# Redesigning a minibinder against CO dehydrogenase/acetyl-CoA synthase subunit epsilon

The binder covered a helical stretch of the target and its neighboring loops, a surface of tyrosines and isoleucines interspersed with amides and bordered by charged side chains. The target was subunit epsilon of the CO dehydrogenase/acetyl-CoA synthase complex from Methanosarcinales.

Target sequence: MSEEVTKMNIPFDIGNISGPEMGRVATPEAIGRAIKTAKRPLLVVGSEILEDGLIDTAIAIGKKGVPIAATAHSMQGFVGAGYTDNVHLVGLHELANNIKSPDWMGFDGEGGYDLVAVLGGIYYSTSQFLIAIKNCAIDPIVRGVSIDRYYHIAARMTFDNISRKRTDEFKEMLGRVVQSI

The binder had 72 residues, arranged as two helices joined by an acidic loop.

Starting sequence: QRDEERLEILQEMLKILKKQMKKKQKKLEKNDDDDDDDEEVEKIFRIMMSLIRIYDFVFRQYFKVRNDIERN

The predicted pose of the binder on its target:
Amino acid sequence: MSEEVTKMNIPFDIGNISGPEMGRVATPEAIGRAIKTAKRPLLVVGSEILEDGLIDTAIAIGKKGVPIAATAHSMQGFVGAGYTDNVHLVGLHELANNIKSPDWMGFDGEGGYDLVAVLGGIYYSTSQFLIAIKNCAIDPIVRGVSIDRYYHIAARMTFDNISRKRTDEFKEMLGRVVQSI
Amino acid sequence: QRDEERLEILQEMLKILKKQMKKKQKKLEKNDDDDDDDEEVEKIFRIMMSLIRIYDFVFRQYFKVRNDIERN
């Protein structure tokens, strides 16, 4: 805990921070099946999709019929690959606000999404996004899941940490996700 | 009034936590490449996870207070 947080006049008792609300570590197949069975899944990608060939995974998921919400930096990769038809430019803050709104009509005018999967975001930004979904997108419930390499406590399903030294293992796991959609 | 003061405090806590998480993100990125000391990367990640848990809790309190204001 940072010194600044502990010194503030806190309007709640810090001892009431609930025990671990941990995202469940899940297999690639379990996450892929969750995406497959979702009524309206959405893939959310960030700038790190441009590294390690992750753009190919995002495109493969998109080709399975999953729309893609892409931040400005990640959109360059989709333009460069010639895959943009079901890729939608949006910032994470705006996207979170849209997803939590029951009035949002989605990217296709058919309504919101019941599952959002994250890949290739900057870790703290992705964490903030998943926290917003978990806590605010509750009527109806939107499930946040992660196929990023780092553990996300606010995702319902997540991988455990996969260091950058283990990128080949990470990419193999992503292939298994795609196979299960 | 008092609920508005609470909301402002919670909002400032979220800003501080965001800044701290950003600092730890930068350290993680520097140490995650070819660093032979995986122990340091693990320490950074544990701190990051603590900040994220606190952020999650403060975020929930922020929306609880905000919703109470909207209901009167």

Every structure and outcome here reflects a computed view of the interface rather than a laboratory measurement. Each trial made substitutions in the incumbent, the best design so far, and was compared with it. Residues belong to the binder unless assigned to the target.

## Trial 1: Lys22 to Val, Asp34 to Glu, Asp56 to His

When these substitutions were applied, contact with the target was predicted to weaken greatly. Lys22 had rested against target Tyr124, Asp34 had been peripheral, and Asp56 had formed a salt bridge to target Lys134 and a hydrogen bond to target Asn135. The variant could not be placed reliably, leaving the cause unresolved.

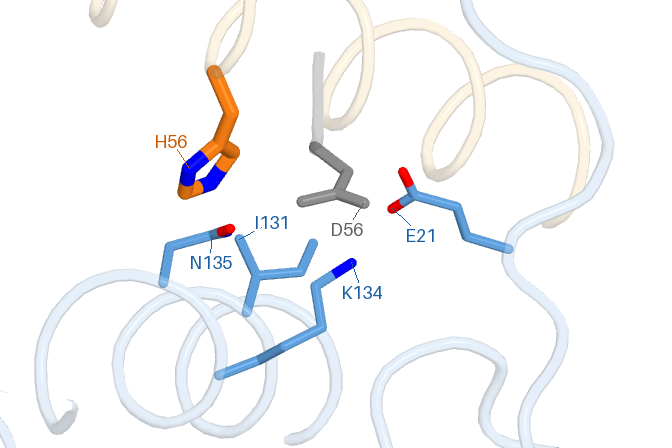
Asp56 to His is overlaid on the incumbent's pose, with the old side chain gray, the new one orange and target residues, including Lys134 and Asn135, blue. The close-ups each come from a single predicted structure, whose polar contacts are dashed; a bond that most other predictions lack is treated as absent in the text.

## Trial 2: Leu17 to Glu, Phe59 to Leu

The modelled complex with the Glu17/Leu59 variant held less tightly than the incumbent's, and its geometry was uncertain. Leu17 had lacked a steady contact, whereas Phe59, in the second helix, had covered target Ile131, Ala132, Asn135 and Cys136. Leucine may have underfilled that patch, or glutamate may have disturbed the binder's fold.

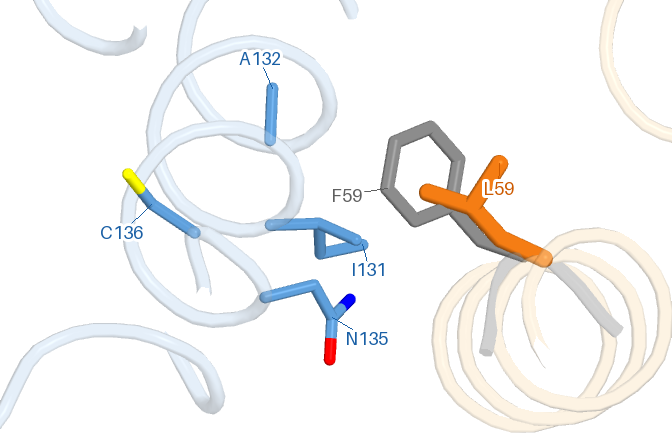
Phe59 to Leu is shown beside target Ile131, Ala132, Asn135 and Cys136.

## Trial 3: Glu12 to Ser, Phe45 to Lys, Arg53 to His

For this variant, predicted binding was far worse, with no dependable placement. Phe45 had lain against target Tyr123 and Asn161, and Arg53 against target Ile153, while Glu12 had no regular partner. Putting a charge into an aromatic contact was a plausible cause, though not an isolated one.

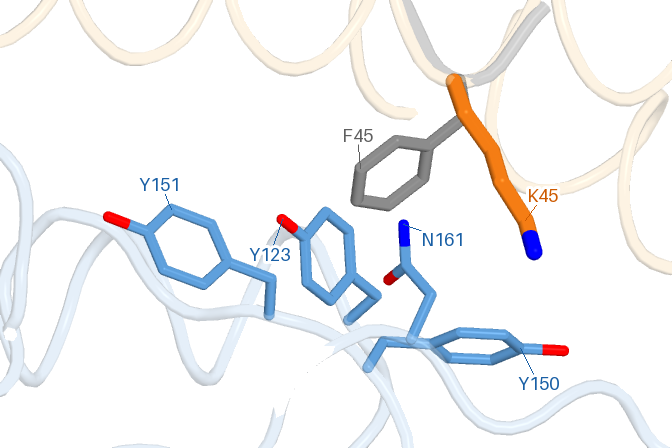
Phe45 to Lys is overlaid on the incumbent's pose near target Tyr123 and Asn161.

## Trial 4: Arg53 to Met, Arg60 to Tyr

With Met53 and Tyr60 in place, contact was expected to weaken. Methionine still touched target Ile153, while position 60 left target Asn135 and the like-charged target Lys134 for target Pro20. The binder shifted, and Gln25 lost its hydrogen bonds to the backbone of target Tyr123 and Tyr124. The rearrangement may have outweighed any relief of repulsion.

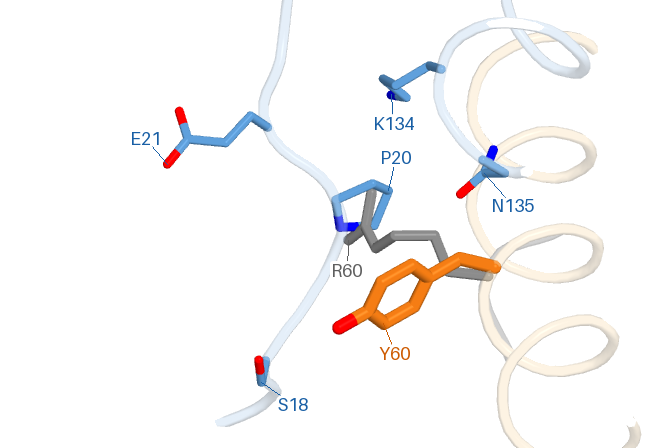
Arg60 to Tyr is shown with target Pro20, Lys134 and Asn135.

## Trial 5: Leu10 to His, Gln61 to His

The complex with the His10/His61 variant was predicted to be much looser than the incumbent's. Neither original residue had touched the target consistently, and no reliable arrangement emerged, so the contacts did not explain the loss.

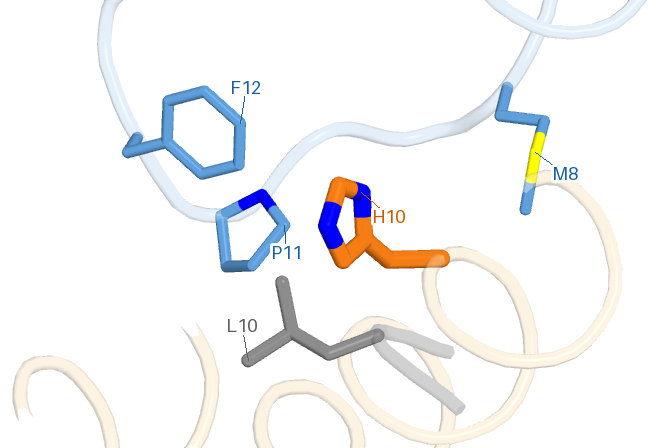
Leu10 to His is overlaid on the incumbent's pose near target Met8, Pro11 and Phe12.

## Trial 6: Glu12 to Arg, Tyr55 to Glu

For the Arg12/Glu55 variant, computed binding was far worse and the binder's position unclear. Unlike Glu12, Tyr55 had been engaged, hydrogen bonding to target Gln128 and leaning on target Ile131. A carboxylate probably made a poor replacement for a ring beside isoleucine.

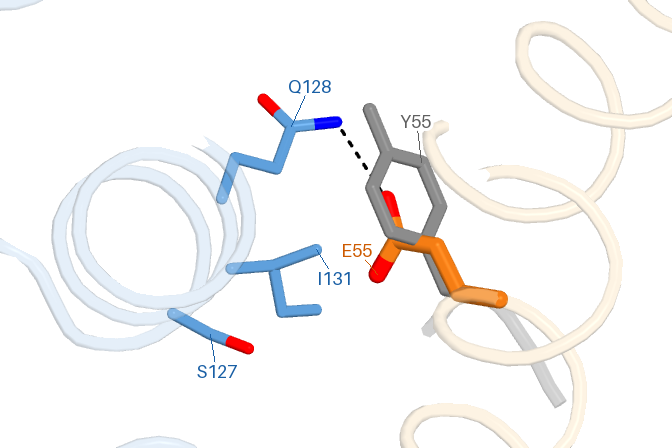
Tyr55 to Glu appears beside target Ser127, Gln128 and Ile131.

## Trial 7: Gln25 to Asp, Asp32 to Asn, Phe57 to Leu

When these substitutions were made, predicted contact weakened sharply. Gln25 had hydrogen bonded to the target backbone, Asp32 had paired with target Arg164, and Phe57 had touched target Ile17. Without a trustworthy structure, no single substitution could be blamed.

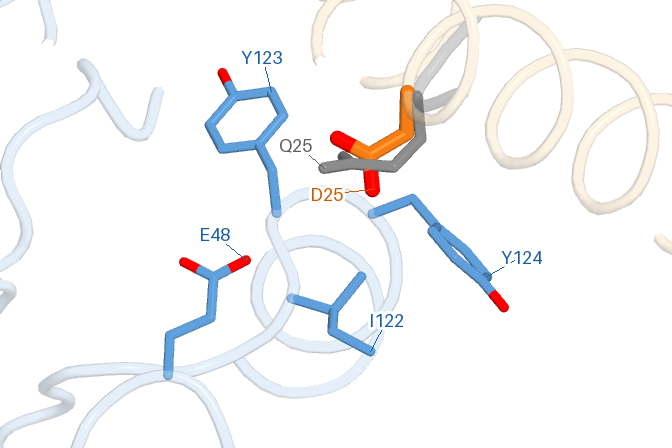
Gln25 to Asp is overlaid on the incumbent's pose near target Glu48, Tyr123 and Tyr124.

## Trial 8: Leu10 to Val, Gln25 to Ser, Asp32 to Asn

The modelled complex held about as tightly as that of the incumbent, which was retained. Val10 had no steady partner. The shorter Ser25 touched target Tyr124 without the backbone hydrogen bonds, and neutral Asn32 met target Arg164 without a salt bridge. Those polar interactions therefore seemed dispensable here.

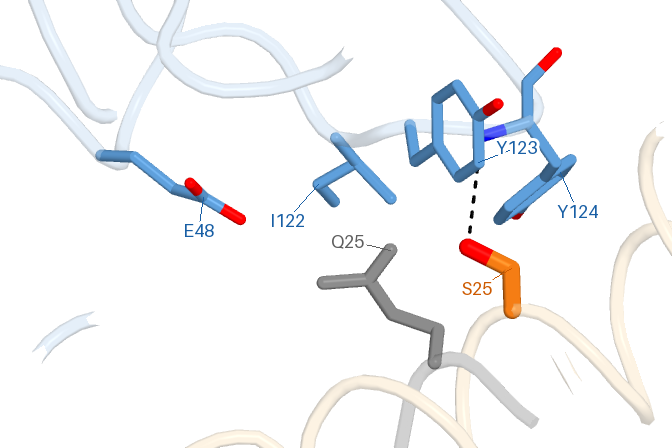
Gln25 to Ser is shown with target Ile122, Tyr123 and Tyr124.

## Trial 9: Lys22 to Asp, Phe57 to Ile, Phe63 to Leu

For this variant, the interface was predicted to bind far worse. The original residues had rested on target Tyr124, Ile17 and Cys136, respectively. Each replacement was smaller and may have lost packing, but no reliable structure was available to check this.

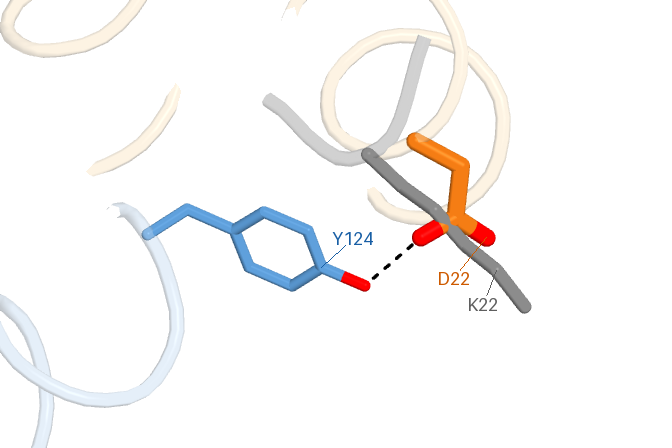
Lys22 to Asp appears beside target Tyr124.

## Trial 10: Arg2 to Met, Lys18 to Thr, Leu28 to Phe

When these first-helix substitutions were applied, predicted contact strengthened greatly, and the variant became the incumbent. Lys18 had lain against target Tyr124 and Gln128; Thr18 instead formed a hydrogen bond to that glutamine. Phe28 reached target Tyr150, where leucine had made no lasting contact, and position 2 stayed outside the interface. The new hydrogen bond and aromatic packing could both have helped, but their contributions were not separated.

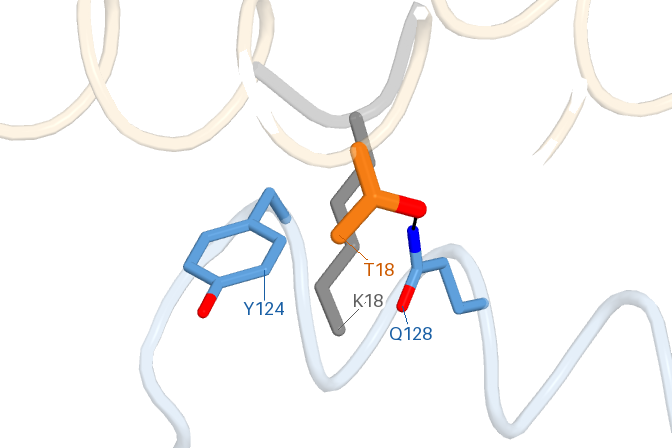
Lys18 to Thr is shown with target Tyr124 and Gln128.

## Trial 11: Asp33 to Lys, Arg53 to Lys, Asp56 to Ala

The predicted complex was about as tight as the incumbent's, and the substitutions were dropped. Position 33 lost a glancing contact with target Arg164, and Lys53 kept target Ile153 but not target Met22. Ala56 still met target Ile131 while giving up the bonds to target Lys134 and Asn135. Such polar bonds may yield little net gain because water competes for them.

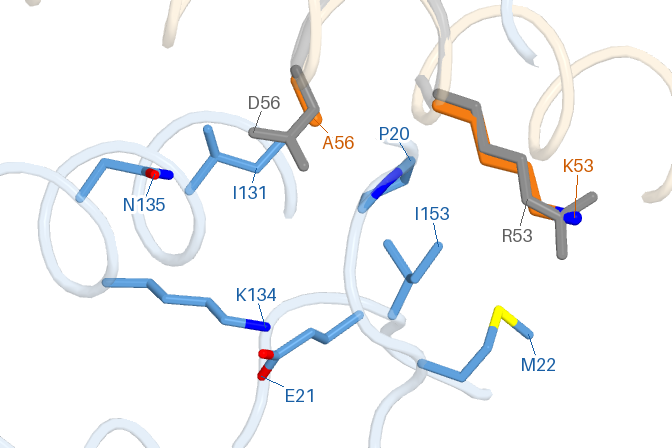
Arg53 to Lys and Asp56 to Ala appear with target Met22, Ile131, Lys134, Asn135 and Ile153.

## Trial 12: Gln25 to Asp, Arg60 to Lys

For the Asp25/Lys60 variant, computed binding was essentially unchanged, so the incumbent stayed. Asp25 hydrogen bonded to the backbone of target Tyr123 and Tyr124, and Lys60 held a positive charge near target Lys134. As the binder shifted, Thr18 gained target Tyr124 and Phe45 lost target Tyr123. Aspartate at 25, also present in trial 7, could evidently be accommodated in this setting.

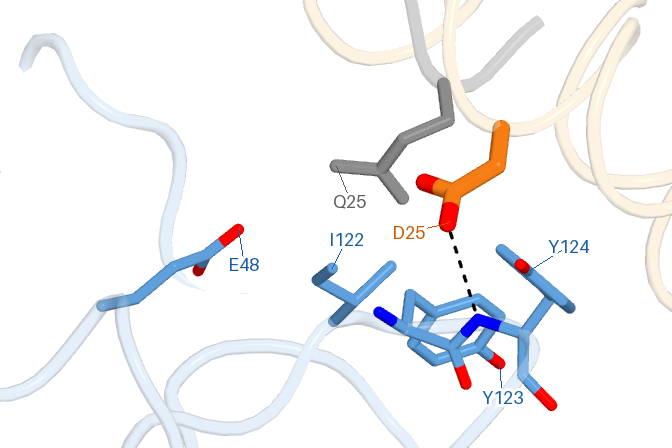
Gln25 to Asp is shown with target Glu48, Tyr123 and Tyr124.

## Trial 13: Asp33 to Lys, Asp56 to Ala

With Lys33 and Ala56 introduced, contact was expected to persist about unchanged, and neither was kept. Lys33 had no steady partner, Ala56 again touched only target Ile131, and Ile52 gained target Ile153. This supported the inference that the carboxylate at 56 was optional.

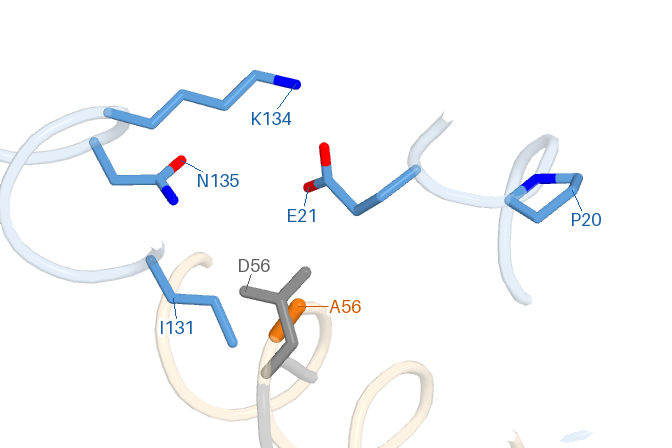
Asp56 to Ala appears beside target Ile131, Lys134 and Asn135.

## Trial 14: Tyr55 to Trp, Phe57 to Leu

The modelled complex with the Trp55/Leu57 variant held less tightly than the incumbent's. Tryptophan kept the contacts with target Gln128 and Ile131, and Leu57 picked up target Pro20. However, the binder moved, separating Met21 from target Gln128 and costing Gln25 its packing against target Ile122 and Tyr124. The bulkier ring may have displaced the first helix, although Leu57 could also have contributed.

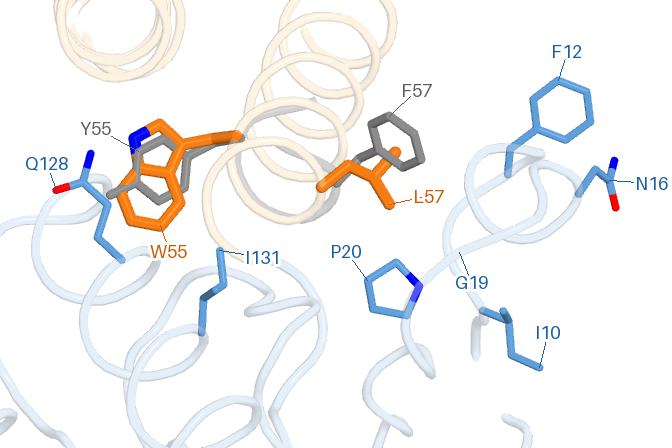
Tyr55 to Trp and Phe57 to Leu are shown with target Pro20, Gln128 and Ile131.

## Trial 15: Met21 to Gln, Asp35 to Ser

For the Gln21/Ser35 variant, predicted binding was better, and both substitutions were carried forward. Glutamine, similar to methionine in length, preserved packing against target Tyr124 and added a hydrogen bond to target Gln128. In the loop, Ser35 only grazed target Lys165, against which aspartate had rested. Phe45 and Ile52 gained packing, while Asp32 lost a hydrogen bond to target Tyr150. Pairing the two amides plausibly helped, though it was not tested alone.

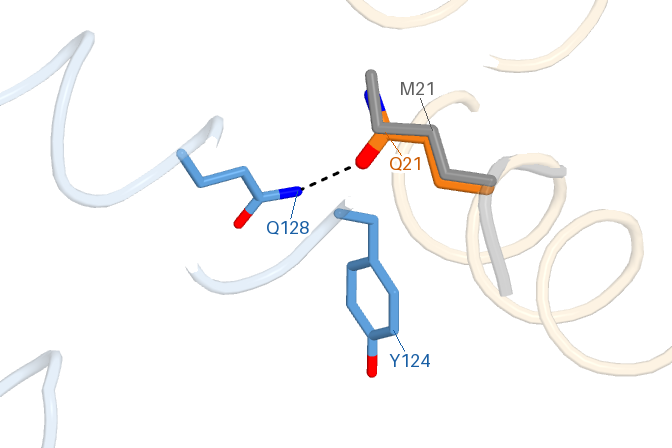
Met21 to Gln appears beside target Tyr124 and Gln128.

## Trial 16: Gln25 to Asp, Glu29 to Asp, Arg53 to Lys

When these substitutions were applied, predicted contact weakened severely, leaving no credible placement. Gln25 had bonded to the backbone of target Tyr124, Glu29 had sat near target Glu48, and Arg53 had touched target Ile153. Asp25 and Lys53 had each been tolerated in an earlier variant, so suspicion fell on Asp29, the combination or the changed background.

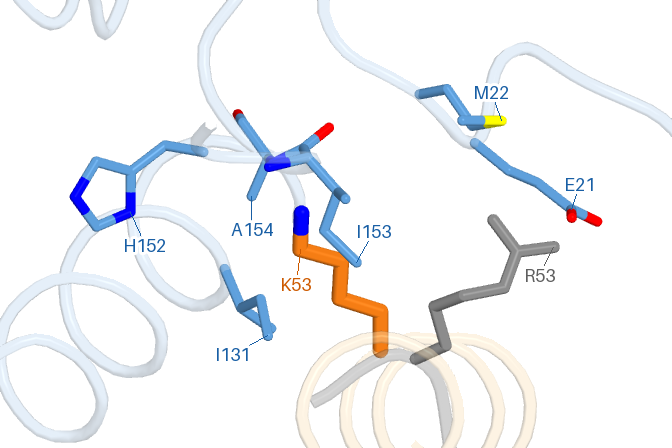
Arg53 to Lys is overlaid on the incumbent's pose near target Met22 and Ile153.

## Trial 17: Thr18 to Asp, Tyr55 to Phe, Arg60 to Lys

The computed complex was much looser than the incumbent's, and its arrangement was uncertain. Thr18 had hydrogen bonded to target Gln128, Tyr55 had packed beside that glutamine, and Arg60 had met target Asn135. Since Lys60 had been tolerated, the new charge at 18 or the missing hydroxyl at 55 seemed the likelier cause.

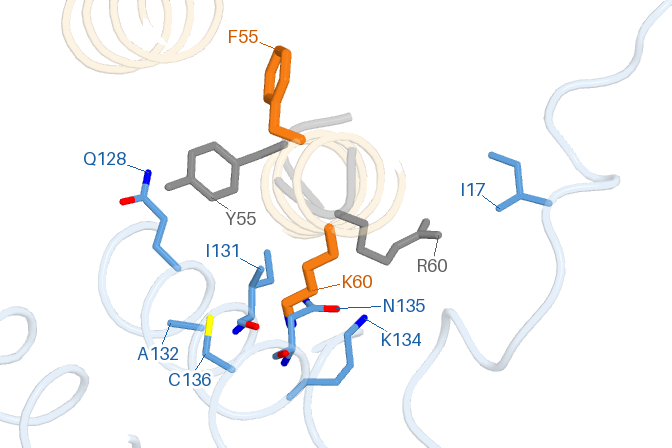
Arg60 to Lys and Tyr55 to Phe are overlaid on the incumbent's pose near target Gln128, Ile131, Lys134 and Asn135.

## The resulting design

The best design came from trial 15 and was predicted to bind far better than the start. It carried Arg2 to Met, Lys18 to Thr, Met21 to Gln, Leu28 to Phe and Asp35 to Ser.

Final sequence: QMDEERLEILQEMLKILTKQQKKKQKKFEKNDDDSDDDEEVEKIFRIMMSLIRIYDFVFRQYFKVRNDIERN

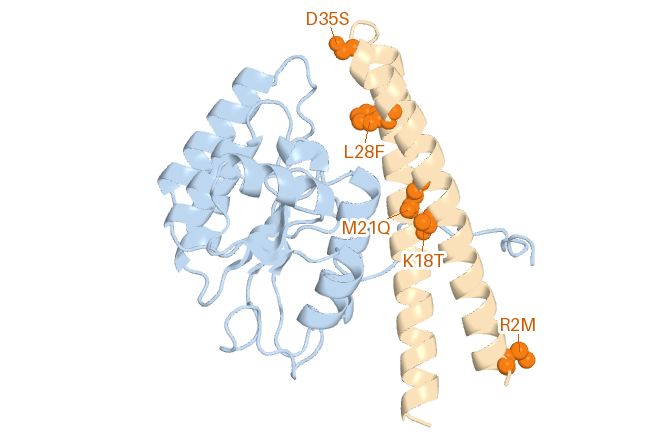
The final complex shows the target in pale blue and the binder in pale orange, with substituted side chains as orange spheres.

## What the predictions favored

The favored interface rested on hydrophobic and aromatic side chains in the second helix: Phe45, Met48 and Ile52 around target Tyr123, Met49 against target Tyr151 and Ile153, and Tyr55 and Phe59 around target Ile131. On the first helix, the predictions favored neutral hydrogen-bonding residues at 18 and 21, facing target Gln128, and an aromatic ring at 28, facing target Tyr150. The polar bonds at 25, 32 and 56 appeared more negotiable, depending on the accompanying substitutions.

The predictions disfavored variants with a charge at 45 or 55, tryptophan at 55, aspartate at 18, or smaller side chains at 22, 57, 59 or 63. Because every substitution came with others, these preferences applied most firmly to the combinations tried.